The starting design is a 91-residue minibinder that lays two helices against its target, regulator of G protein signaling 21.

Target: IKYCFYRSSSRERMSWMESMDTLLSNKDGLDAFRAFLKSEFSEENIEFWLACEDFKKTKSAAKIASKAQRIYSEFIQADAAQEINIDFNTRDRIMQAISKPTLNCFDDAQKLIYNLMVKDSFPRFLKSEAYKELVNKELKRSQKRWLPFL

Starting binder: GMTLEELEIKLDPLKFVLKLLIKYYGQAQRAFVKVMKKYEENKGDEELSKKYAETLGDIVEYMKEASKDIKETEEEIEKTKKEIEEAKAAQ

The binder's first helix runs along the target's Leu126, Val135 and Leu139 and reaches Phe149 and Leu150. Its second helix meets the target's Trp146 and forms salt bridges with Arg7, Arg13 and Arg145. Every structure here, and every gain, loss or tie, is a computed estimate rather than a measurement. Each mutant is built on and compared with the incumbent, the best design so far.

## Mutant 1

The first mutation is Tyr24 to Trp. The binder's tyrosine lies against target Leu139, Lys140 and Gln143, with hydrogen bonds to Asn136 and through a backbone group to Gln143.

Predicted affinity falls, so the starting design stays. Tryptophan touches the same residues without either hydrogen bond, and binder Val17 loses target Val135. The larger ring may disturb how the helix sits.

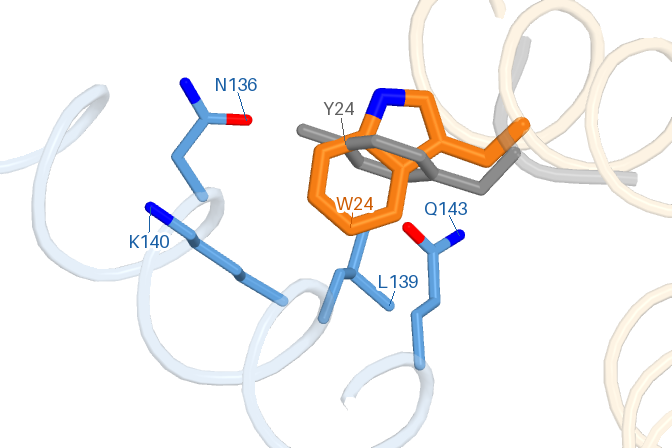
Tyr24 to Trp, old side chain gray and new orange, with target Asn136, Leu139, Lys140 and Gln143 in blue. These views use one predicted model apiece and draw its polar contacts as dashes; the text follows the consensus of the predictions, so the two can differ.

## Mutant 2

Arg30 to Tyr comes with Glu65 to Lys. The arginine only grazes target Leu150, while the glutamate rests against target Arg7.

Predicted binding is improved, and this becomes the incumbent. The binder shifts: Tyr30 settles against Leu150, Lys65 has no lasting partner, and binder Ile9 reaches target Lys127. An aromatic ring plausibly suits the leucine, but neither mutation can be credited alone.

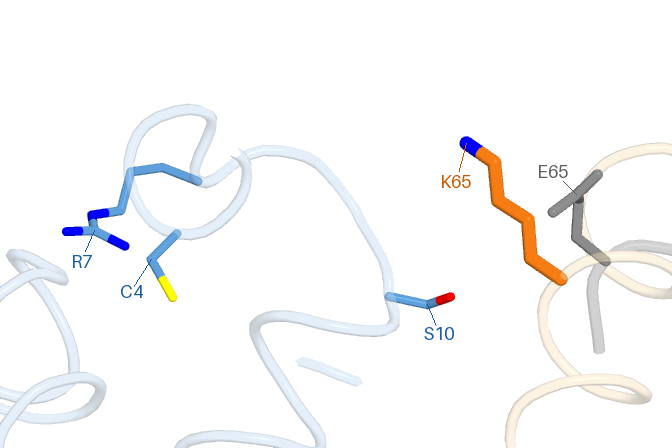
Glu65 to Lys, with target Cys4, Arg7 and Ser10.

## Mutant 3

Phe16 to Tyr adds a hydroxyl to a ring that touches target Lys132 and Val135.

Predicted binding is essentially unchanged, and the incumbent stands. Tyrosine keeps the Lys132 contact but not Val135, and its hydroxyl finds no target partner.

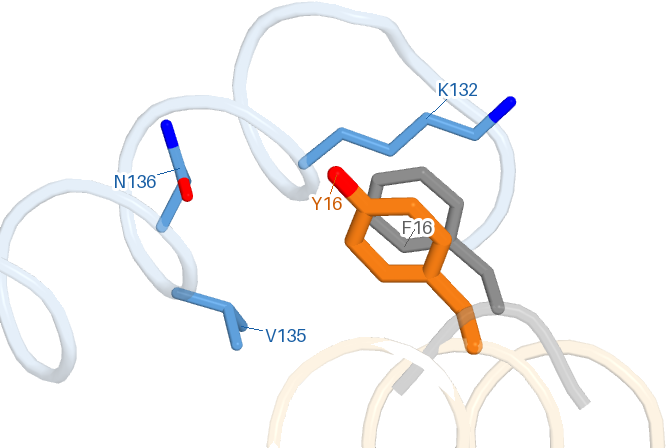
Phe16 to Tyr, with target Lys132, Val135 and Asn136.

## Mutant 4

Tyr62 to Leu alters a second-helix residue that sits against target Ser142 and Trp146.

The mutation is computed to be strongly unfavorable and is discarded. The binder can no longer be placed reliably, so there are no new contacts to read. Leucine probably cannot replace the broad aromatic face beside Trp146.

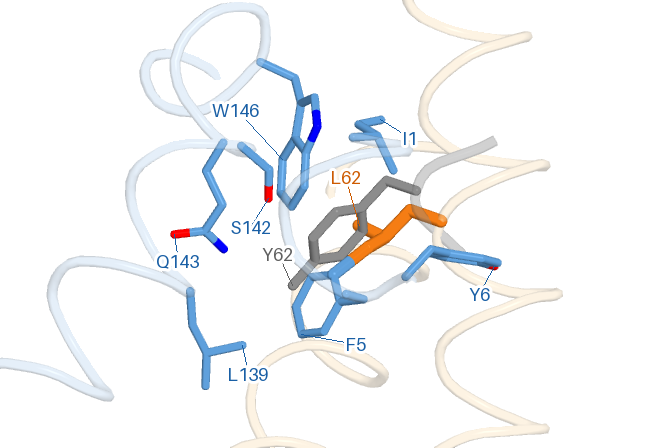
Tyr62 to Leu, with target residues including Phe5, Tyr6, Ser142 and Trp146.

## Mutant 5

Next is Pro13 to Asn, in the first helix, where the proline touches target Leu126.

Predicted affinity rises sharply, giving a new incumbent. Asparagine hydrogen-bonds to the Leu126 backbone and contacts target Met17 and Tyr131. The binder repositions, and its Lys10 and Asp12 form salt bridges with target Glu18 and Lys132. The gain may come both from a polar side chain satisfying an exposed backbone group and from removing a proline that strains the helix.

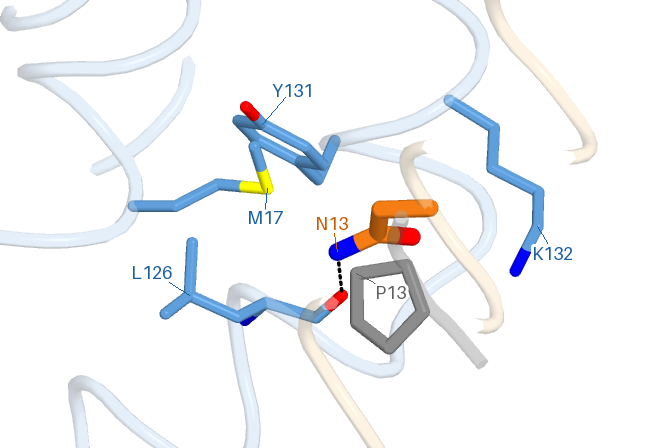
Pro13 to Asn, with target Met17, Leu126, Tyr131 and Lys132.

## Mutant 6

Ile9 to Val is paired with Val35 to Ile. The isoleucine contacts target Leu126 and Lys127, and the valine contacts target Phe149.

The predicted effect is neutral, and neither is kept. Both replacements hold the same partners, and additions such as a salt bridge from binder Glu5 to target Lys127 bring no net gain. These sites seem to tolerate small changes in hydrophobic size.

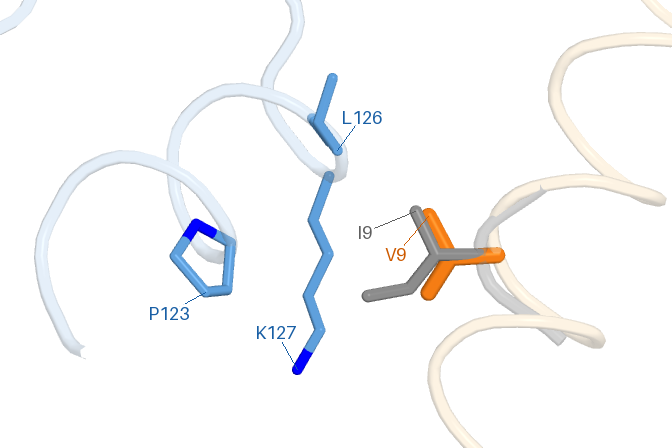
Ile9 to Val, with target Pro123, Leu126 and Lys127.

## Mutant 7

This mutant combines Asp12 to Ser with Tyr52 to Trp. The aspartate pairs with target Lys132, and the tyrosine leans on target Phe149.

Computed affinity holds about level, leaving the incumbent in place. Serine gives up the salt bridge, while tryptophan still meets Phe149. Either both changes matter little or they offset each other.

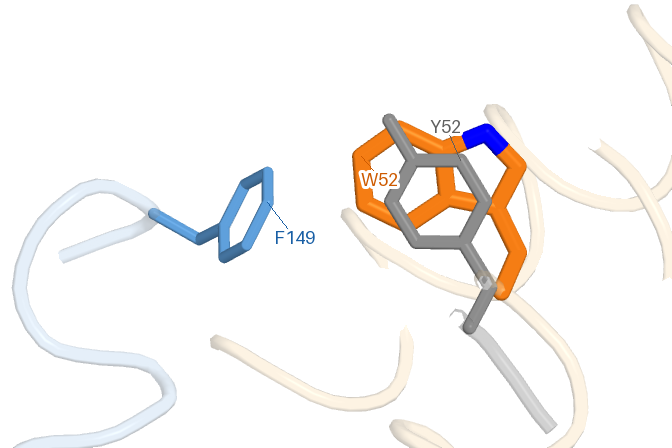
Tyr52 to Trp, with target Phe149.

## Mutant 8

Ala28 to Met accompanies Tyr62 to Arg. The alanine just brushes target Gln143 and Trp146, and the tyrosine lies against target Ser142 and Trp146.

This mutant is expected to be a much weaker binder and is dropped. No dependable binding arrangement emerges. Losing the ring at 62 could be enough, as the leucine mutant suggests, though methionine may contribute.

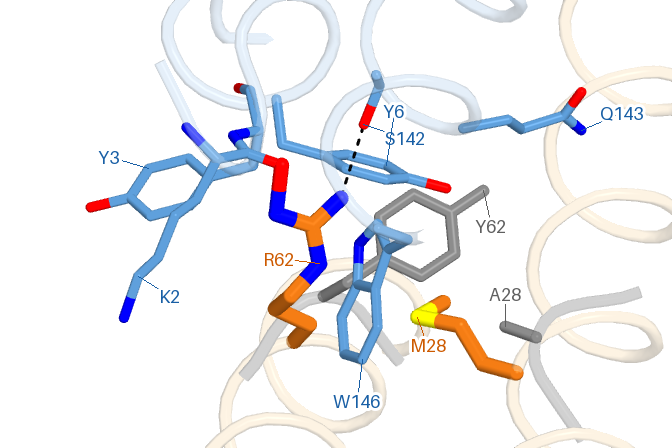
Tyr62 to Arg and Ala28 to Met, with target residues including Ser142, Gln143 and Trp146.

## Mutant 9

Phe16 to Tyr returns, now with Val17 to Glu. The phenylalanine touches target Lys132, while the valine barely reaches target Arg13, Val135 and Leu139.

The predicted effect is positive, and both mutations enter the incumbent. Glu17 forms a salt bridge with Arg13 and lies against Val135. Tyr16 stays on Lys132, which gains a hydrogen bond from binder Asn13. Since Tyr16 alone was neutral in an earlier background, the glutamate is the likelier cause, supplying both reach and a complementary charge.

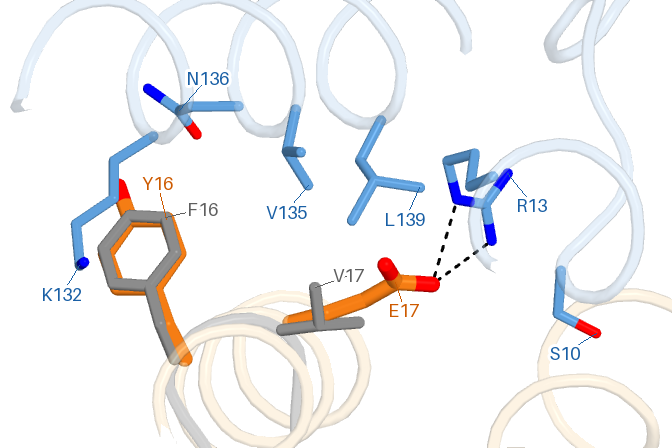
Val17 to Glu and Phe16 to Tyr, with target residues including Arg13, Lys132 and Val135.

## Mutant 10

Tyr24 to Leu is joined by Ile59 to Leu. The tyrosine still hydrogen-bonds to target Asn136 and Gln143 and covers Leu139 and Lys140, while the isoleucine touches target Trp146.

Predicted binding hardly moves, so the incumbent remains. Leu24 keeps only Leu139 and Lys140, and Leu59 stays on Trp146. The hydrogen bonds at 24 thus appear dispensable, which points to bulk as tryptophan's earlier problem.

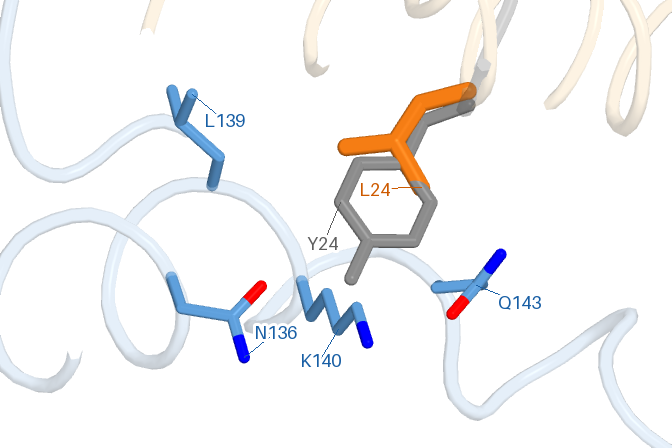
Tyr24 to Leu, with target Asn136, Leu139, Lys140 and Gln143.

## Mutant 11

Ala28 to Ile enlarges a side chain that only skims target Trp146.

Predicted binding is reduced, and alanine is retained. Isoleucine reaches target Gln143 and Trp146, but binder Ala31 loses Trp146, Leu20 loses target Val135, and Asn13 loses its bond to target Lys132. The added bulk probably props the helix away from the surface.

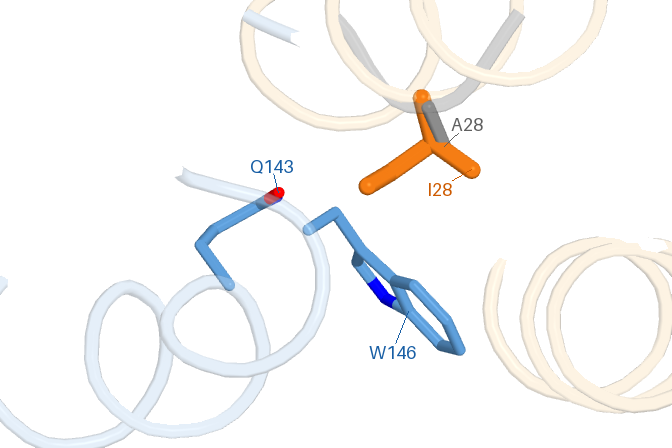
Ala28 to Ile, with target Gln143 and Trp146.

## Mutant 12

Lys10 to Ile comes with Lys65 to Arg. Lys10 touches target Met17 and pairs with Glu18, and Lys65 now rests on target Phe5.

The pair is computed to be neutral and is not adopted. Ile10 keeps Met17 without the salt bridge, Arg65 moves to target Tyr6, and nearby hydrogen bonds to target Tyr6 and Ser10 disappear. The contacts do not explain why these losses cost so little.

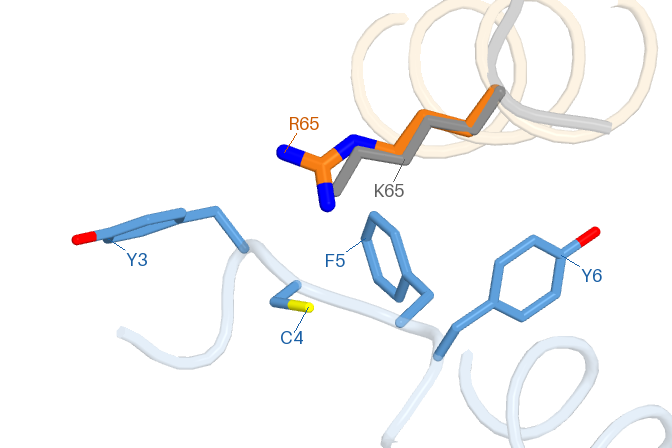
Lys65 to Arg, with target Tyr3, Cys4, Phe5 and Tyr6.

## Mutant 13

Here the mutations are Glu72 to Asp and Glu83 to Gln. Glu72 hydrogen-bonds to target Ser10 and pairs with Arg11, whereas Glu83 has no regular target contact.

Predicted affinity stays about the same, as does the incumbent. The shorter aspartate barely reaches the target, and Gln83 remains free. These exposed polar links may be worth little because water competes for them.

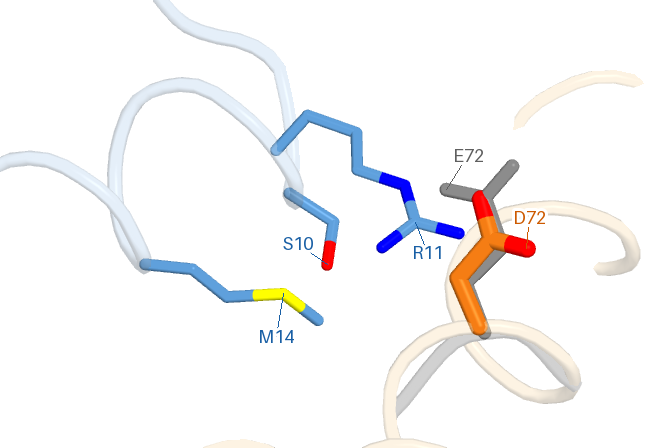
Glu72 to Asp, with target Ser10, Arg11 and Met14.

## Mutant 14

Lys38 to Tyr is combined with Ala66 to Ser. The lysine lightly touches target Phe149, as the alanine does target Tyr6.

There is no appreciable predicted effect, and both are set aside. Tyr38 lies against Phe149, while Ser66 makes no stable contact. Another ring may add little where binder Val35 and Tyr52 already cover Phe149.

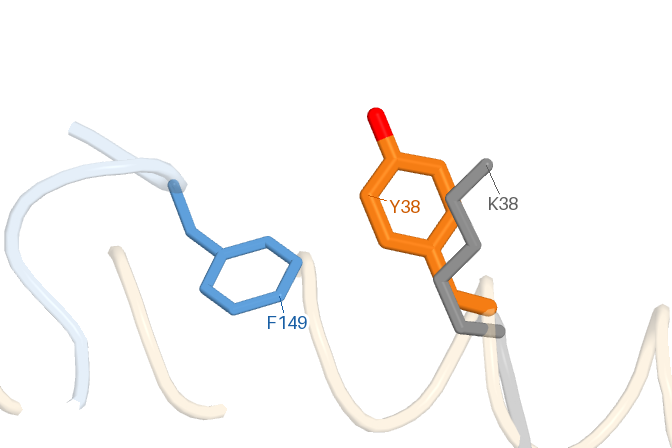
Lys38 to Tyr, with target Phe149.

## Mutant 15

Leu14 to Asn puts a polar group in place of a side chain touching target Met17.

Predicted binding is about unchanged, and leucine stays. Asparagine only grazes target Met14 and Met17, suggesting that this hydrophobic contact contributes little.

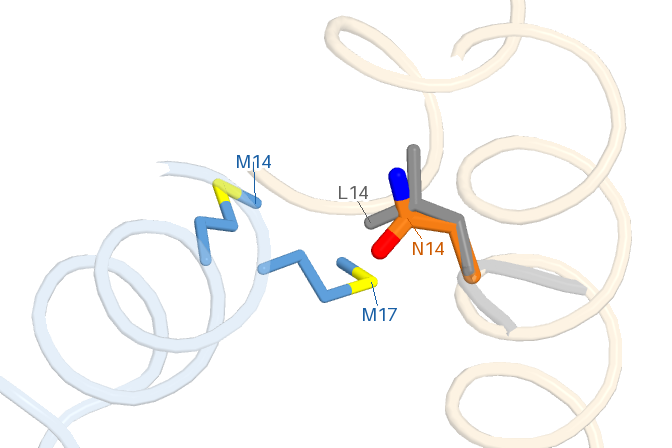
Leu14 to Asn, with target Met14 and Met17.

## The resulting design

The best design overall is mutant 9, carrying Pro13 to Asn, Phe16 to Tyr, Val17 to Glu, Arg30 to Tyr and Glu65 to Lys. It is expected to be a much stronger binder than the starting design, and its interface is modelled with confidence.

Final binder: GMTLEELEIKLDNLKYELKLLIKYYGQAQYAFVKVMKKYEENKGDEELSKKYAETLGDIVEYMKKASKDIKETEEEIEKTKKEIEEAKAAQ

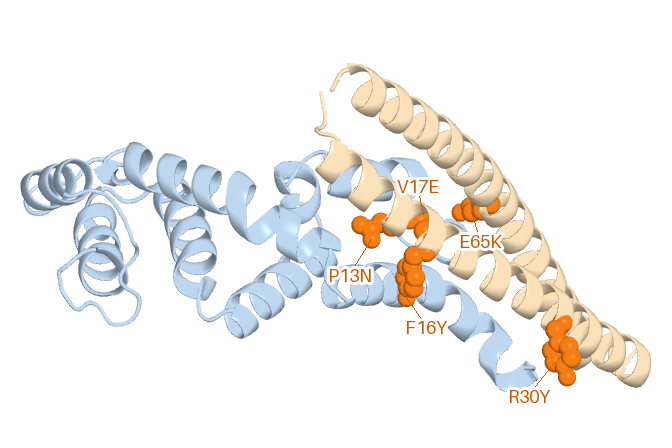
The whole final complex, target pale blue and binder pale orange, with side chains that differ from the start as orange spheres.

## What this target wants

The predictions favor an aromatic ring at binder position 62, where tyrosine meets target Phe5, Tyr6, Ser142 and Trp146. They favor asparagine over proline at 13, bonding to the target's Leu126 backbone and Lys132, and probably glutamate at 17, opposite target Arg13. Tyr30 and Lys65 are supported only as a pair.

Hydrophobic side chains at binder positions 20, 21 and 24 cover target Leu139, and those at 35, 52 and 59 cover target Phe149 and Trp146, although 20 and 21 were never varied. The salt bridges from binder positions 10, 12 and 72 appear optional, judging from paired mutations. The predictions argue against replacing Tyr62 with leucine or arginine, enlarging Tyr24 to tryptophan, or putting a bulky residue at 28, where a small side chain seems to let the helix sit close.